Mutating a minibinder against an archaeal ArsR-type protein

The target is an archaeal protein with an ArsR-type helix-turn-helix domain, a fold commonly found in transcriptional regulators. Its site consists of two strands near the C-terminus and the helices beside them.

Target sequence: MKHKINISQLKKYDINQKIITALADSESRSILFSIIRKGKTATDLSESLKIPLSSVYKKLSDLEDLALILVEKYMISEKGRRFKTYRSRITKAEIIIKKLEPTLRLYGK

Starting binder, 84 residues: DEKILKEVKINPEELKSKEDIIQFALEAIESFLEASPGATVEVTASEDDDGDILTVTIEPPKPDFPPNKDKAAEALAALKKLLQ

Computed backbone of the complex, before any changes:
């Protein structure tokens, strides 16, 4: 996986709105929170969350581009297939609403 | 130990996203209430010089703490009030 958007394009797209849009998506939200305590493979996520595998890969790519997740481990199965586990960089989320002005705050180590 | 990685504010000129954020928080709390008895959702109300502050904190389940249905119901009621 590699980033398709360079730094100048990120400044153009308003990173804040992209984060809000990603977390408004229920599948992305479920993925992000399910890998806070323990890393999981894309197959694990697809099976446990009942999300089509192609959608899981797309959501993982989007979350990684936003620096909300990372690849935790690269592993090889007993059959020789390569796979990755993904881990959330986020440990908790806060939504702060003040004067009807919402702020999303994402915490990590 | 924890530090803020991202902090995002919504531009008022993009009002379509404001209701989406409130809806997102409401949907997240409802999905945790329905799907995960161990999930922690905390709602705190506080006040500063500029008025009321509602904070919704969402954490993965902690094995040592049972869910608190009363706090979840309070969170839902507070969010519904903001939608009015």
């Amino acid at each position: 996986m590699k980033h398709k958007i360079n730094i100048s394009q990120l400044k153009k797209y308003d990173i804040n709105q992209k984060i809000i849009t990603a977390l408004a998506d229920s599948e992305s939200r479920s993925i992000l929170f399910s890998i806070i305590r323990k890393g999981k493979t894309a197959t694990d996520l697809s099976e446990s969350l009942k999300i089509p595998l192609s959608s899981v890969y797309k959501k993982l790519s989007d979350l990684e581009d936003l620096a909300l997740i990372l690849v935790e481990k690269y592993m090889i199965s007993e059959k020789g297939r390569r796979f990755k586990t993904y881990r959330s960089r986020i440990t908790k989320a806060e939504i702060i609403i003040k004067k009807l002005e919402p702020t999303l705050r994402l915490y990590g180590k | 130990d924890e530090k803020i990685l991202k902090e995002v504010k919504i531009n008022p000129e993009e009002l379509k996203s404001k209701e989406d954020i409130i809806q997102f928080a409401l949907e997240a709390i409802e999905s945790f209430l329905e799907a995960s008895p161990g999930a922690t959702v905390e709602v705190t109300a506080s006040e500063d010089d500029d008025g009321d502050i509602l904070t919704v904190t969402i954490e993965p389940p902690k094995p040592d703490f049972p869910p608190n249905k009363d706090k979840a119901a309070e969170a839902l009621a507070a969010l519904k009030k903001l939608l009015q």

Nothing was tested at the bench, so all structures and effects on binding here are computed.

The binder's first strand initially paired with the target's Leu104 to Gly108, and its third with Ala93 to Ile97, while its first helix lay against the target's helices. Each candidate was made from the running best, initially this design. Mutated residues below belong to the binder, and their contact partners to the target.

The first candidate had methionine in place of Glu7, which formed a salt bridge with Arg105, and tryptophan in place of Leu54, which paired with and packed against Ile97. The predicted call was worse. No reliable complex emerged, so the lost charge and the added bulk both remained suspects.

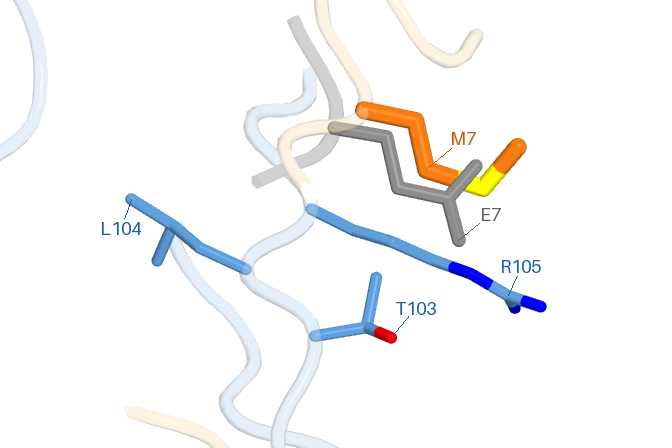
Methionine in place of Glu7 near target Thr103 and Arg105, with the old side chain gray, the new one orange and target residues blue. Dashes in these pictures mark polar contacts in a single prediction; some don't hold up in repeat predictions, and the text doesn't count them.

Next came glutamine in place of Ile10, which rested on Ile20 and Pro102, and lysine in place of Thr57, which touched Glu94. The pair made the binder bind worse in the model. Its placement was uncertain, but a polar amide may have suited Ile10's greasy surroundings poorly.

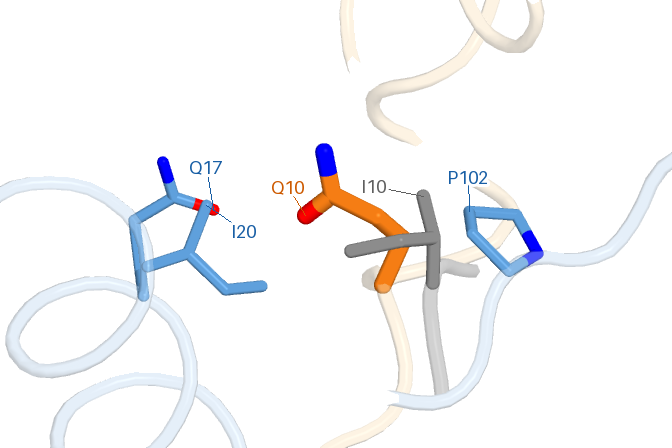
Glutamine in place of Ile10, with target Gln17, Ile20 and Pro102.

In the first helix, alanine went in place of Glu27, which grazed Arg29, and valine in place of Ala28, which leaned on it. Where these mutations were made, predicted affinity climbed, and this became the running best. Ala27 still only brushed Arg29, but Val28 reached Phe33 and Ile95, plausibly filling hydrophobic space. Binder Ile29 and Ser31 also gained packing.

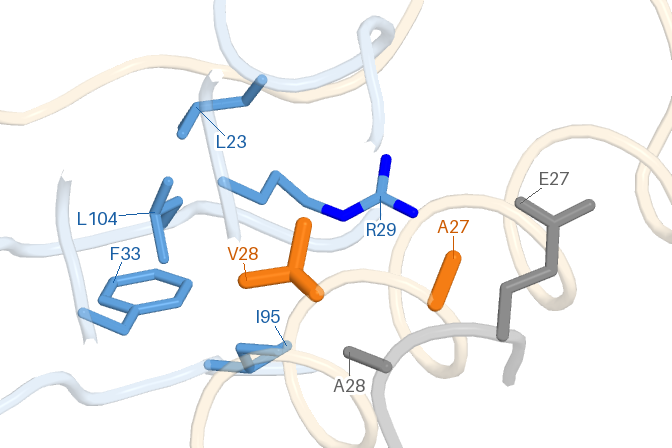
Valine in place of Ala28 and alanine in place of Glu27, near target Arg29, Phe33 and Ile95.

The next candidate had glutamate in place of Lys3, whose backbone bonded to Gly108, and aspartate in place of Ser31, which hydrogen-bonded to Arg29 and touched Phe33. With both present, the binder was predicted to underperform the running best. Glu3 kept the backbone bond and Asp31 formed a salt bridge with Arg29, while binder Pro61 lost its packing against Arg37. These contacts did not clearly explain the decline.

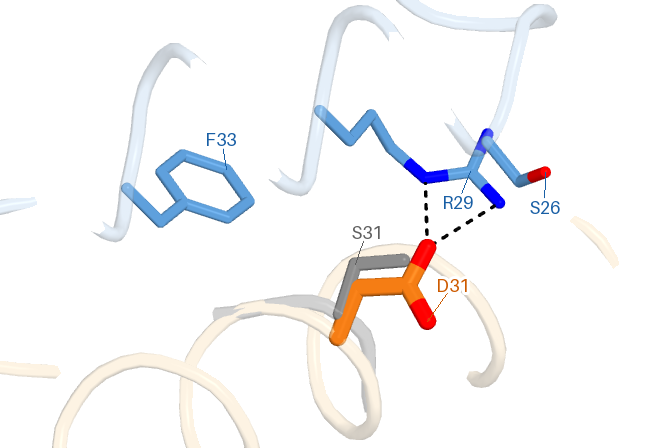
Aspartate in place of Ser31, with target Ser26, Arg29 and Phe33.

Another put lysine in place of Ala25, valine in place of Ser31, tryptophan in place of Phe32 and arginine in place of Asp50. The old residues had touched Ile95, Arg29, Phe33 and Lys98, respectively. Swapping these in left a much weaker predicted binder. The pose shifted, with Lys25 against nonpolar Ile97 and Pro102, and Trp32 spreading to Leu23 and Ile95. Arg50 gave up a salt bridge and sat near the like charge of Lys99. Crowding and repulsion probably both contributed.

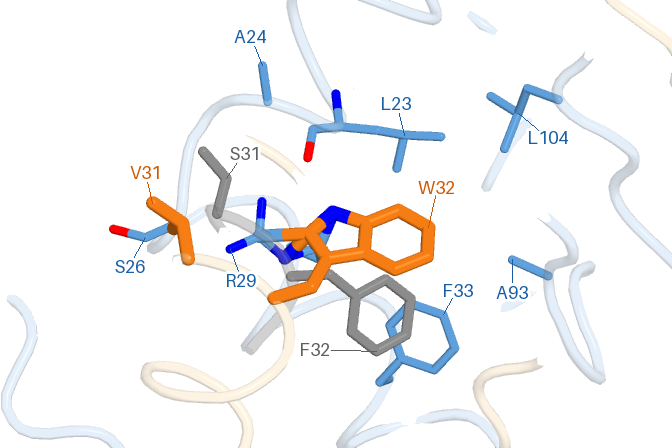
Tryptophan in place of Phe32 and valine in place of Ser31, near target Leu23, Arg29 and Phe33, with the old binder overlaid on the new pose.

Glutamine in place of Glu7, the partner of Arg105, was then combined with lysine in place of Thr57, beside Glu94. The computed call was no difference, and neither was kept. Gln7 hydrogen-bonded to Arg105, suggesting that a neutral polar group could stand in for the charge. Lys57 simply packed against Glu94; its apparent harmlessness here cast suspicion on Gln10 in the earlier pair.

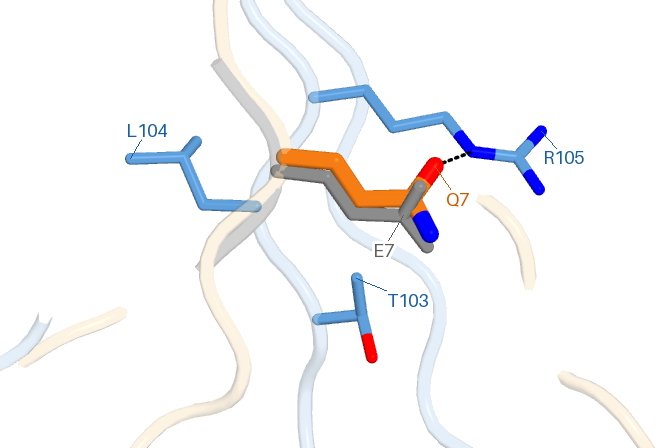
Glutamine in place of Glu7, with target Thr103, Leu104 and Arg105.

The following candidate had methionine in place of Ile4 and aspartate in place of Glu7, both neighbours of Arg105, plus arginine in place of Ile10, on Pro102, and phenylalanine in place of Asp50, the partner of Lys98. The modelled binder bound far worse and had no dependable pose. Charge at hydrophobic position 10 was one possible cause among several.

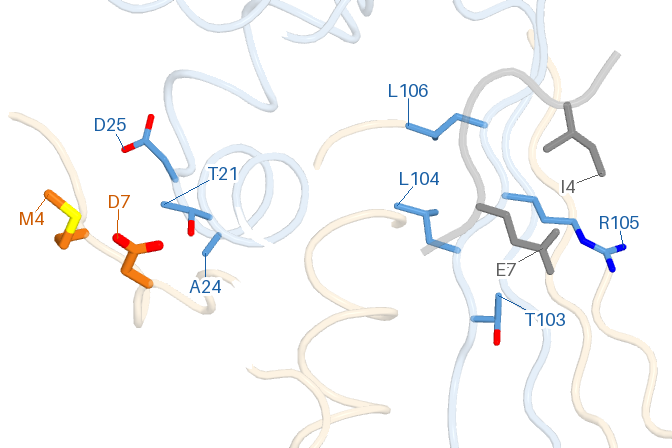
Aspartate in place of Glu7 and methionine in place of Ile4, overlaid on the earlier pose near target Thr103 and Arg105.

Then came alanine in place of Ile21, on Pro102; glutamate in place of Ala35, on Phe33 and Ser34; asparagine in place of Ser36, which skimmed Phe33; and threonine in place of Ile53, on Lys98. Predicted affinity climbed sharply, making this the running best. Glu35 extended to Ser30, Asn36 hydrogen-bonded to the backbone of Phe33, and Thr53 made only glancing contact. Ala21 stayed on Pro102, and its smaller size perhaps let binder Ile22 settle onto Ile97 and Pro102. No mutation could be credited alone.

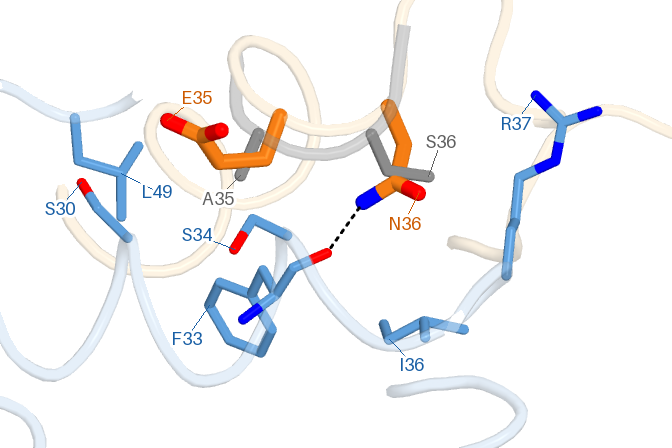
Glutamate in place of Ala35 and asparagine in place of Ser36, near target Ser30, Phe33 and Ser34.

The next set had alanine in place of Glu2, which bonded to Thr91 and Lys92, and asparagine in place of Phe24, which covered Ile20, Leu23 and Ala24. It added histidine in place of Asn36 and arginine in place of Leu54, bonded to the backbones of Phe33 and Ile97, respectively. This binder was predicted to fall far short of the running best. His36 and Arg54 kept those bonds, but Ala2 touched only Tyr107 and Asn24 held nothing steadily. The lost salt bridge and aromatic packing were the likelier causes.

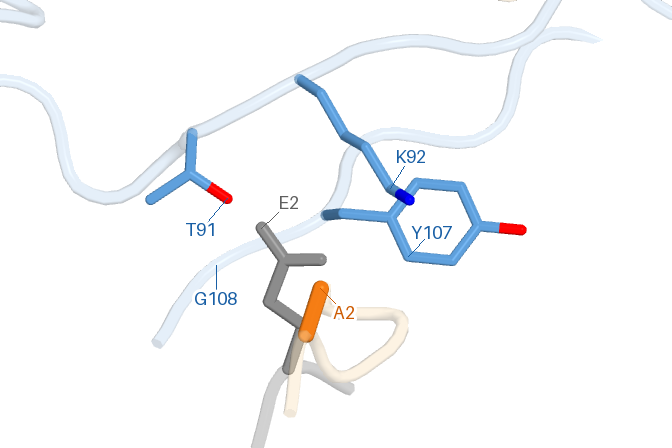
Alanine in place of Glu2, with target Thr91, Lys92 and Tyr107.

Another candidate had glutamine in place of Glu14, which hydrogen-bonded to Tyr13; glutamate in place of Gly51, which had no stable partner; lysine in place of Glu59, on Lys92; and isoleucine in place of Leu82, on Ile97 and Leu100. Swapping these in left an equally good predicted binder, and they were dropped. Gln14 bonded to Gln17 instead, Lys59 stayed on Lys92, and Glu51 and Ile82 made no lasting contact. Salt bridges to Lys98 vanished while binder Leu83 reached Ile97, so gains may have offset losses.

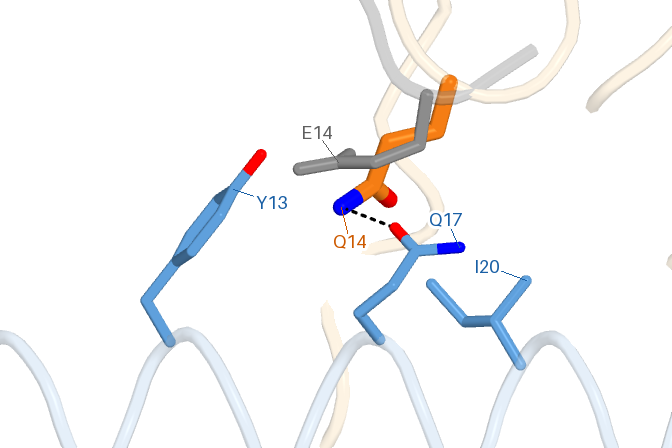
Glutamine in place of Glu14, with target Tyr13, Gln17 and Ile20.

Glutamate in place of Asp1, which hardly reached Gly108 and Lys109, came with phenylalanine in place of Leu79, on Ile97. The predicted call was no difference, so the running best stood. Both kept the same partners, probably because each preserved its chemical character.

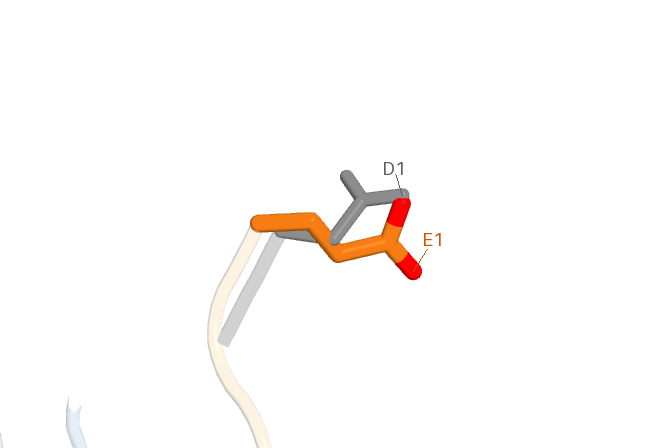
Glutamate in place of Asp1, with no target residue close enough to draw.

Next was isoleucine in place of Lys6, which lay across Ile19, Leu68 and Leu106 and bonded to the backbone of Leu66. With it came asparagine in place of Glu14, on Tyr13 and Gln17; glutamine in place of Phe24, on the Ile20 patch; and serine in place of Pro60, on Ile36 and Arg37. Together they made predicted binding far worse. No trustworthy pose remained, though isoleucine lacks lysine's hydrogen-bonding tip, and position 24 had again turned polar.

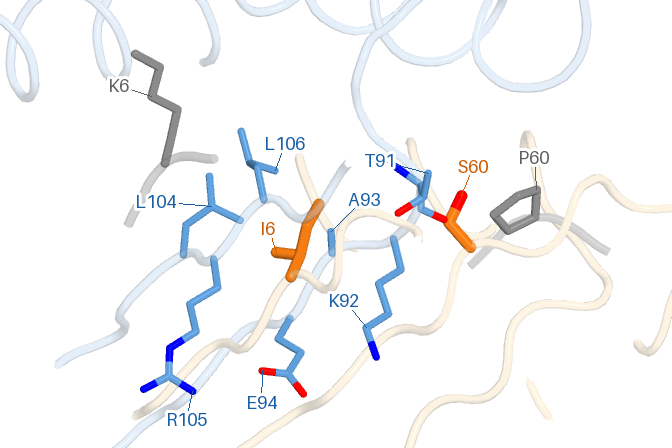
Isoleucine in place of Lys6 and serine in place of Pro60, overlaid on the earlier pose near target Thr91, Lys92 and Leu106.

The next candidate had leucine in place of Ile10, on Pro102; threonine in place of Asn11, which had no regular partner; aspartate in place of Ser31, bonded to Arg29; and proline in place of Asp52, loosely near Lys98. Where these were made, computed affinity rose, giving a new running best. Leu10 added packing on Ile20 and Asp31 salt-bridged Arg29, while Thr11 and Pro52 touched little or nothing. Binder Lys18 also paired with Glu101. Since Asp31 had appeared in a losing candidate too, its effect probably depended on its company.

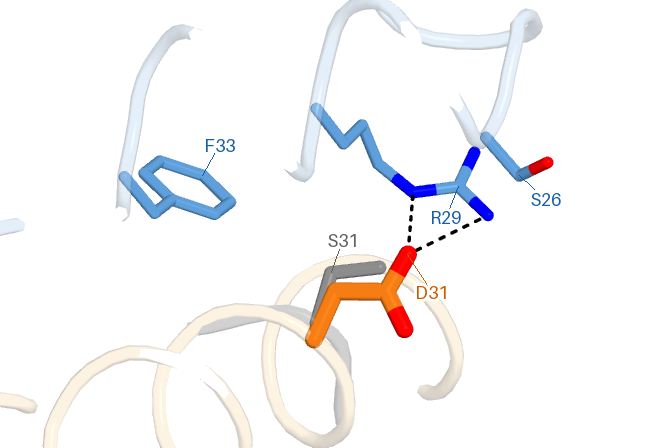
Aspartate in place of Ser31, beside target Ser26, Arg29 and Phe33.

Isoleucine in place of Glu7, the partner of Arg105, was tried with glutamate in place of Ala21 and methionine in place of Ile22, both on Pro102, and serine in place of Leu54, paired with Ile97. With these present, the modelled binder badly underperformed the running best. It could not be placed with confidence; removing Arg105's polar partner and putting charge beside Pro102 were plausible liabilities.

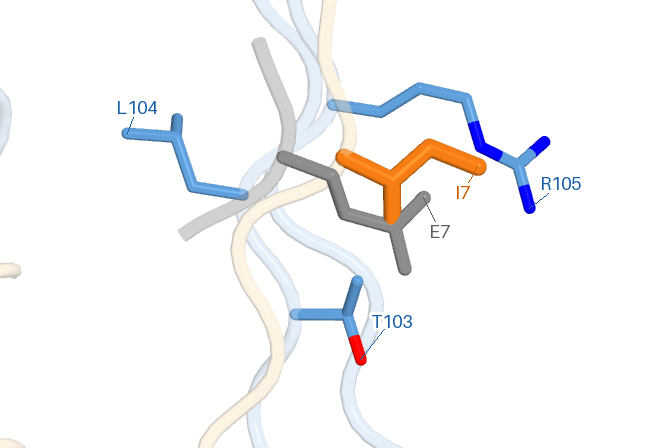
Isoleucine in place of Glu7, with target Thr103, Leu104 and Arg105.

Another had tryptophan in place of both Glu2 and Glu7, which salt-bridged Lys92 and Arg105, respectively, methionine in place of Ala25, on Ile95 and Pro102, and isoleucine in place of Val56, paired with Ile95. The swaps left a far weaker predicted binder. Met25 reached Leu104 and Ile56 kept its pairing, but the tryptophans offered only packing, and binder Ile4 and Lys6 lost contacts. Bulk apparently could not replace the charge pairs.

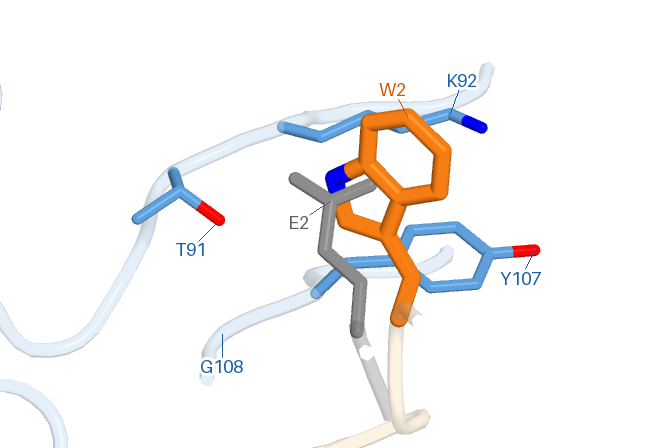
Tryptophan in place of Glu2, with target Thr91, Lys92 and Tyr107.

Then came tyrosine in place of Leu5, on Arg89 and Tyr107; proline in place of Leu10, backbone-bonded to Pro102; histidine in place of Asn36, bonded to Phe33; and glutamate in place of Pro37, which had no settled contact. The predicted call was far worse. Tyr5 gained a bond to the backbone of Ala67, but His36 and Glu37 held nothing. Pro10, lacking an amide hydrogen, lost the bond to Pro102, which likely loosened the strand's end.

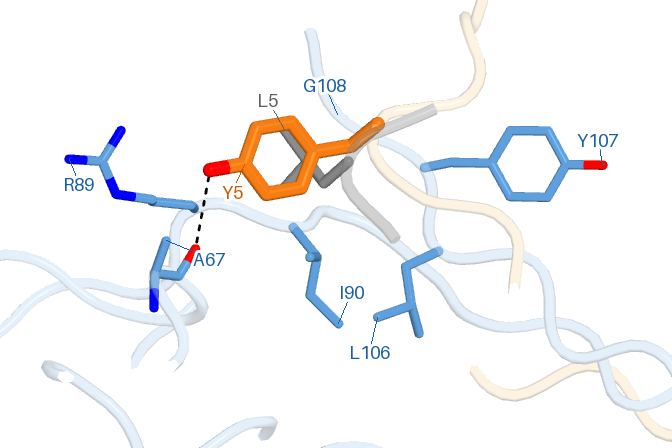
Tyrosine in place of Leu5, with target Ala67, Arg89, Ile90 and Tyr107.

Alanine in place of Ile58, which paired with and packed against Ala93, came with isoleucine in place of Pro60, on Ile36 and Arg37. The binder was predicted to bind no differently, and neither was kept. Ala58 retained only the backbone bond, while Ile60 left Arg37 and paired with Thr91, perhaps an even trade.

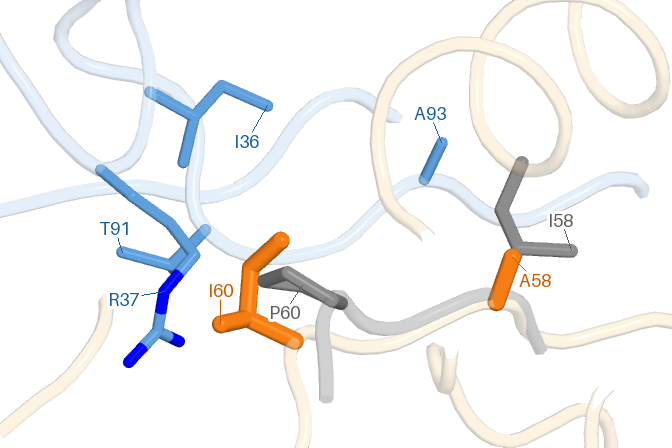
Isoleucine in place of Pro60 and alanine in place of Ile58, near target Ile36, Arg37, Thr91 and Ala93.

The overall best carried Leu10, Thr11, Ala21, Ala27, Val28, Asp31, Glu35, Asn36, Pro52 and Thr53. It had a confidently modelled interface and far better predicted binding than the start.

Final binder: DEKILKEVKLTPEELKSKEDAIQFALAVIEDFLEENPGATVEVTASEDDDGPTLTVTIEPPKPDFPPNKDKAAEALAALKKLLQ

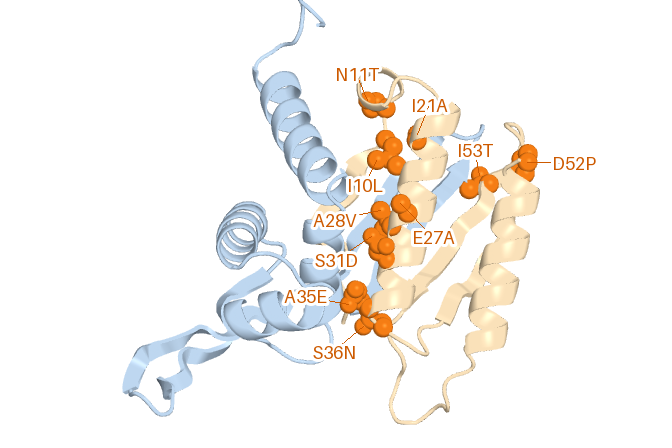
The final complex, with the target pale blue, the binder pale orange and side chains that differ from the start as orange spheres.

The predictions favored a binder that pairs its backbone with both target strands, including a bond from position 10 to target Pro102. They favored hydrophobic side chains between those strands and the helices: binder Leu10 and Phe24 on target Ile20, Ile22 on Ile97 and Pro102, and Val28 and Phe32 on Phe33, with small residues at binder positions 21 and 25. Around that core, they favored binder Glu2 facing target Lys92, glutamate or glutamine at 7 facing Arg105, Lys6 reaching Leu66, and Glu35 and Asn36 beside Phe33, with Asp31 by Arg29 less certain. Although no mutation was tested alone, they argued against polar residues at binder positions 10 and 24, proline at 10, nonpolar residues at 2 and 7, and positive charge facing the target's Lys98 and Lys99.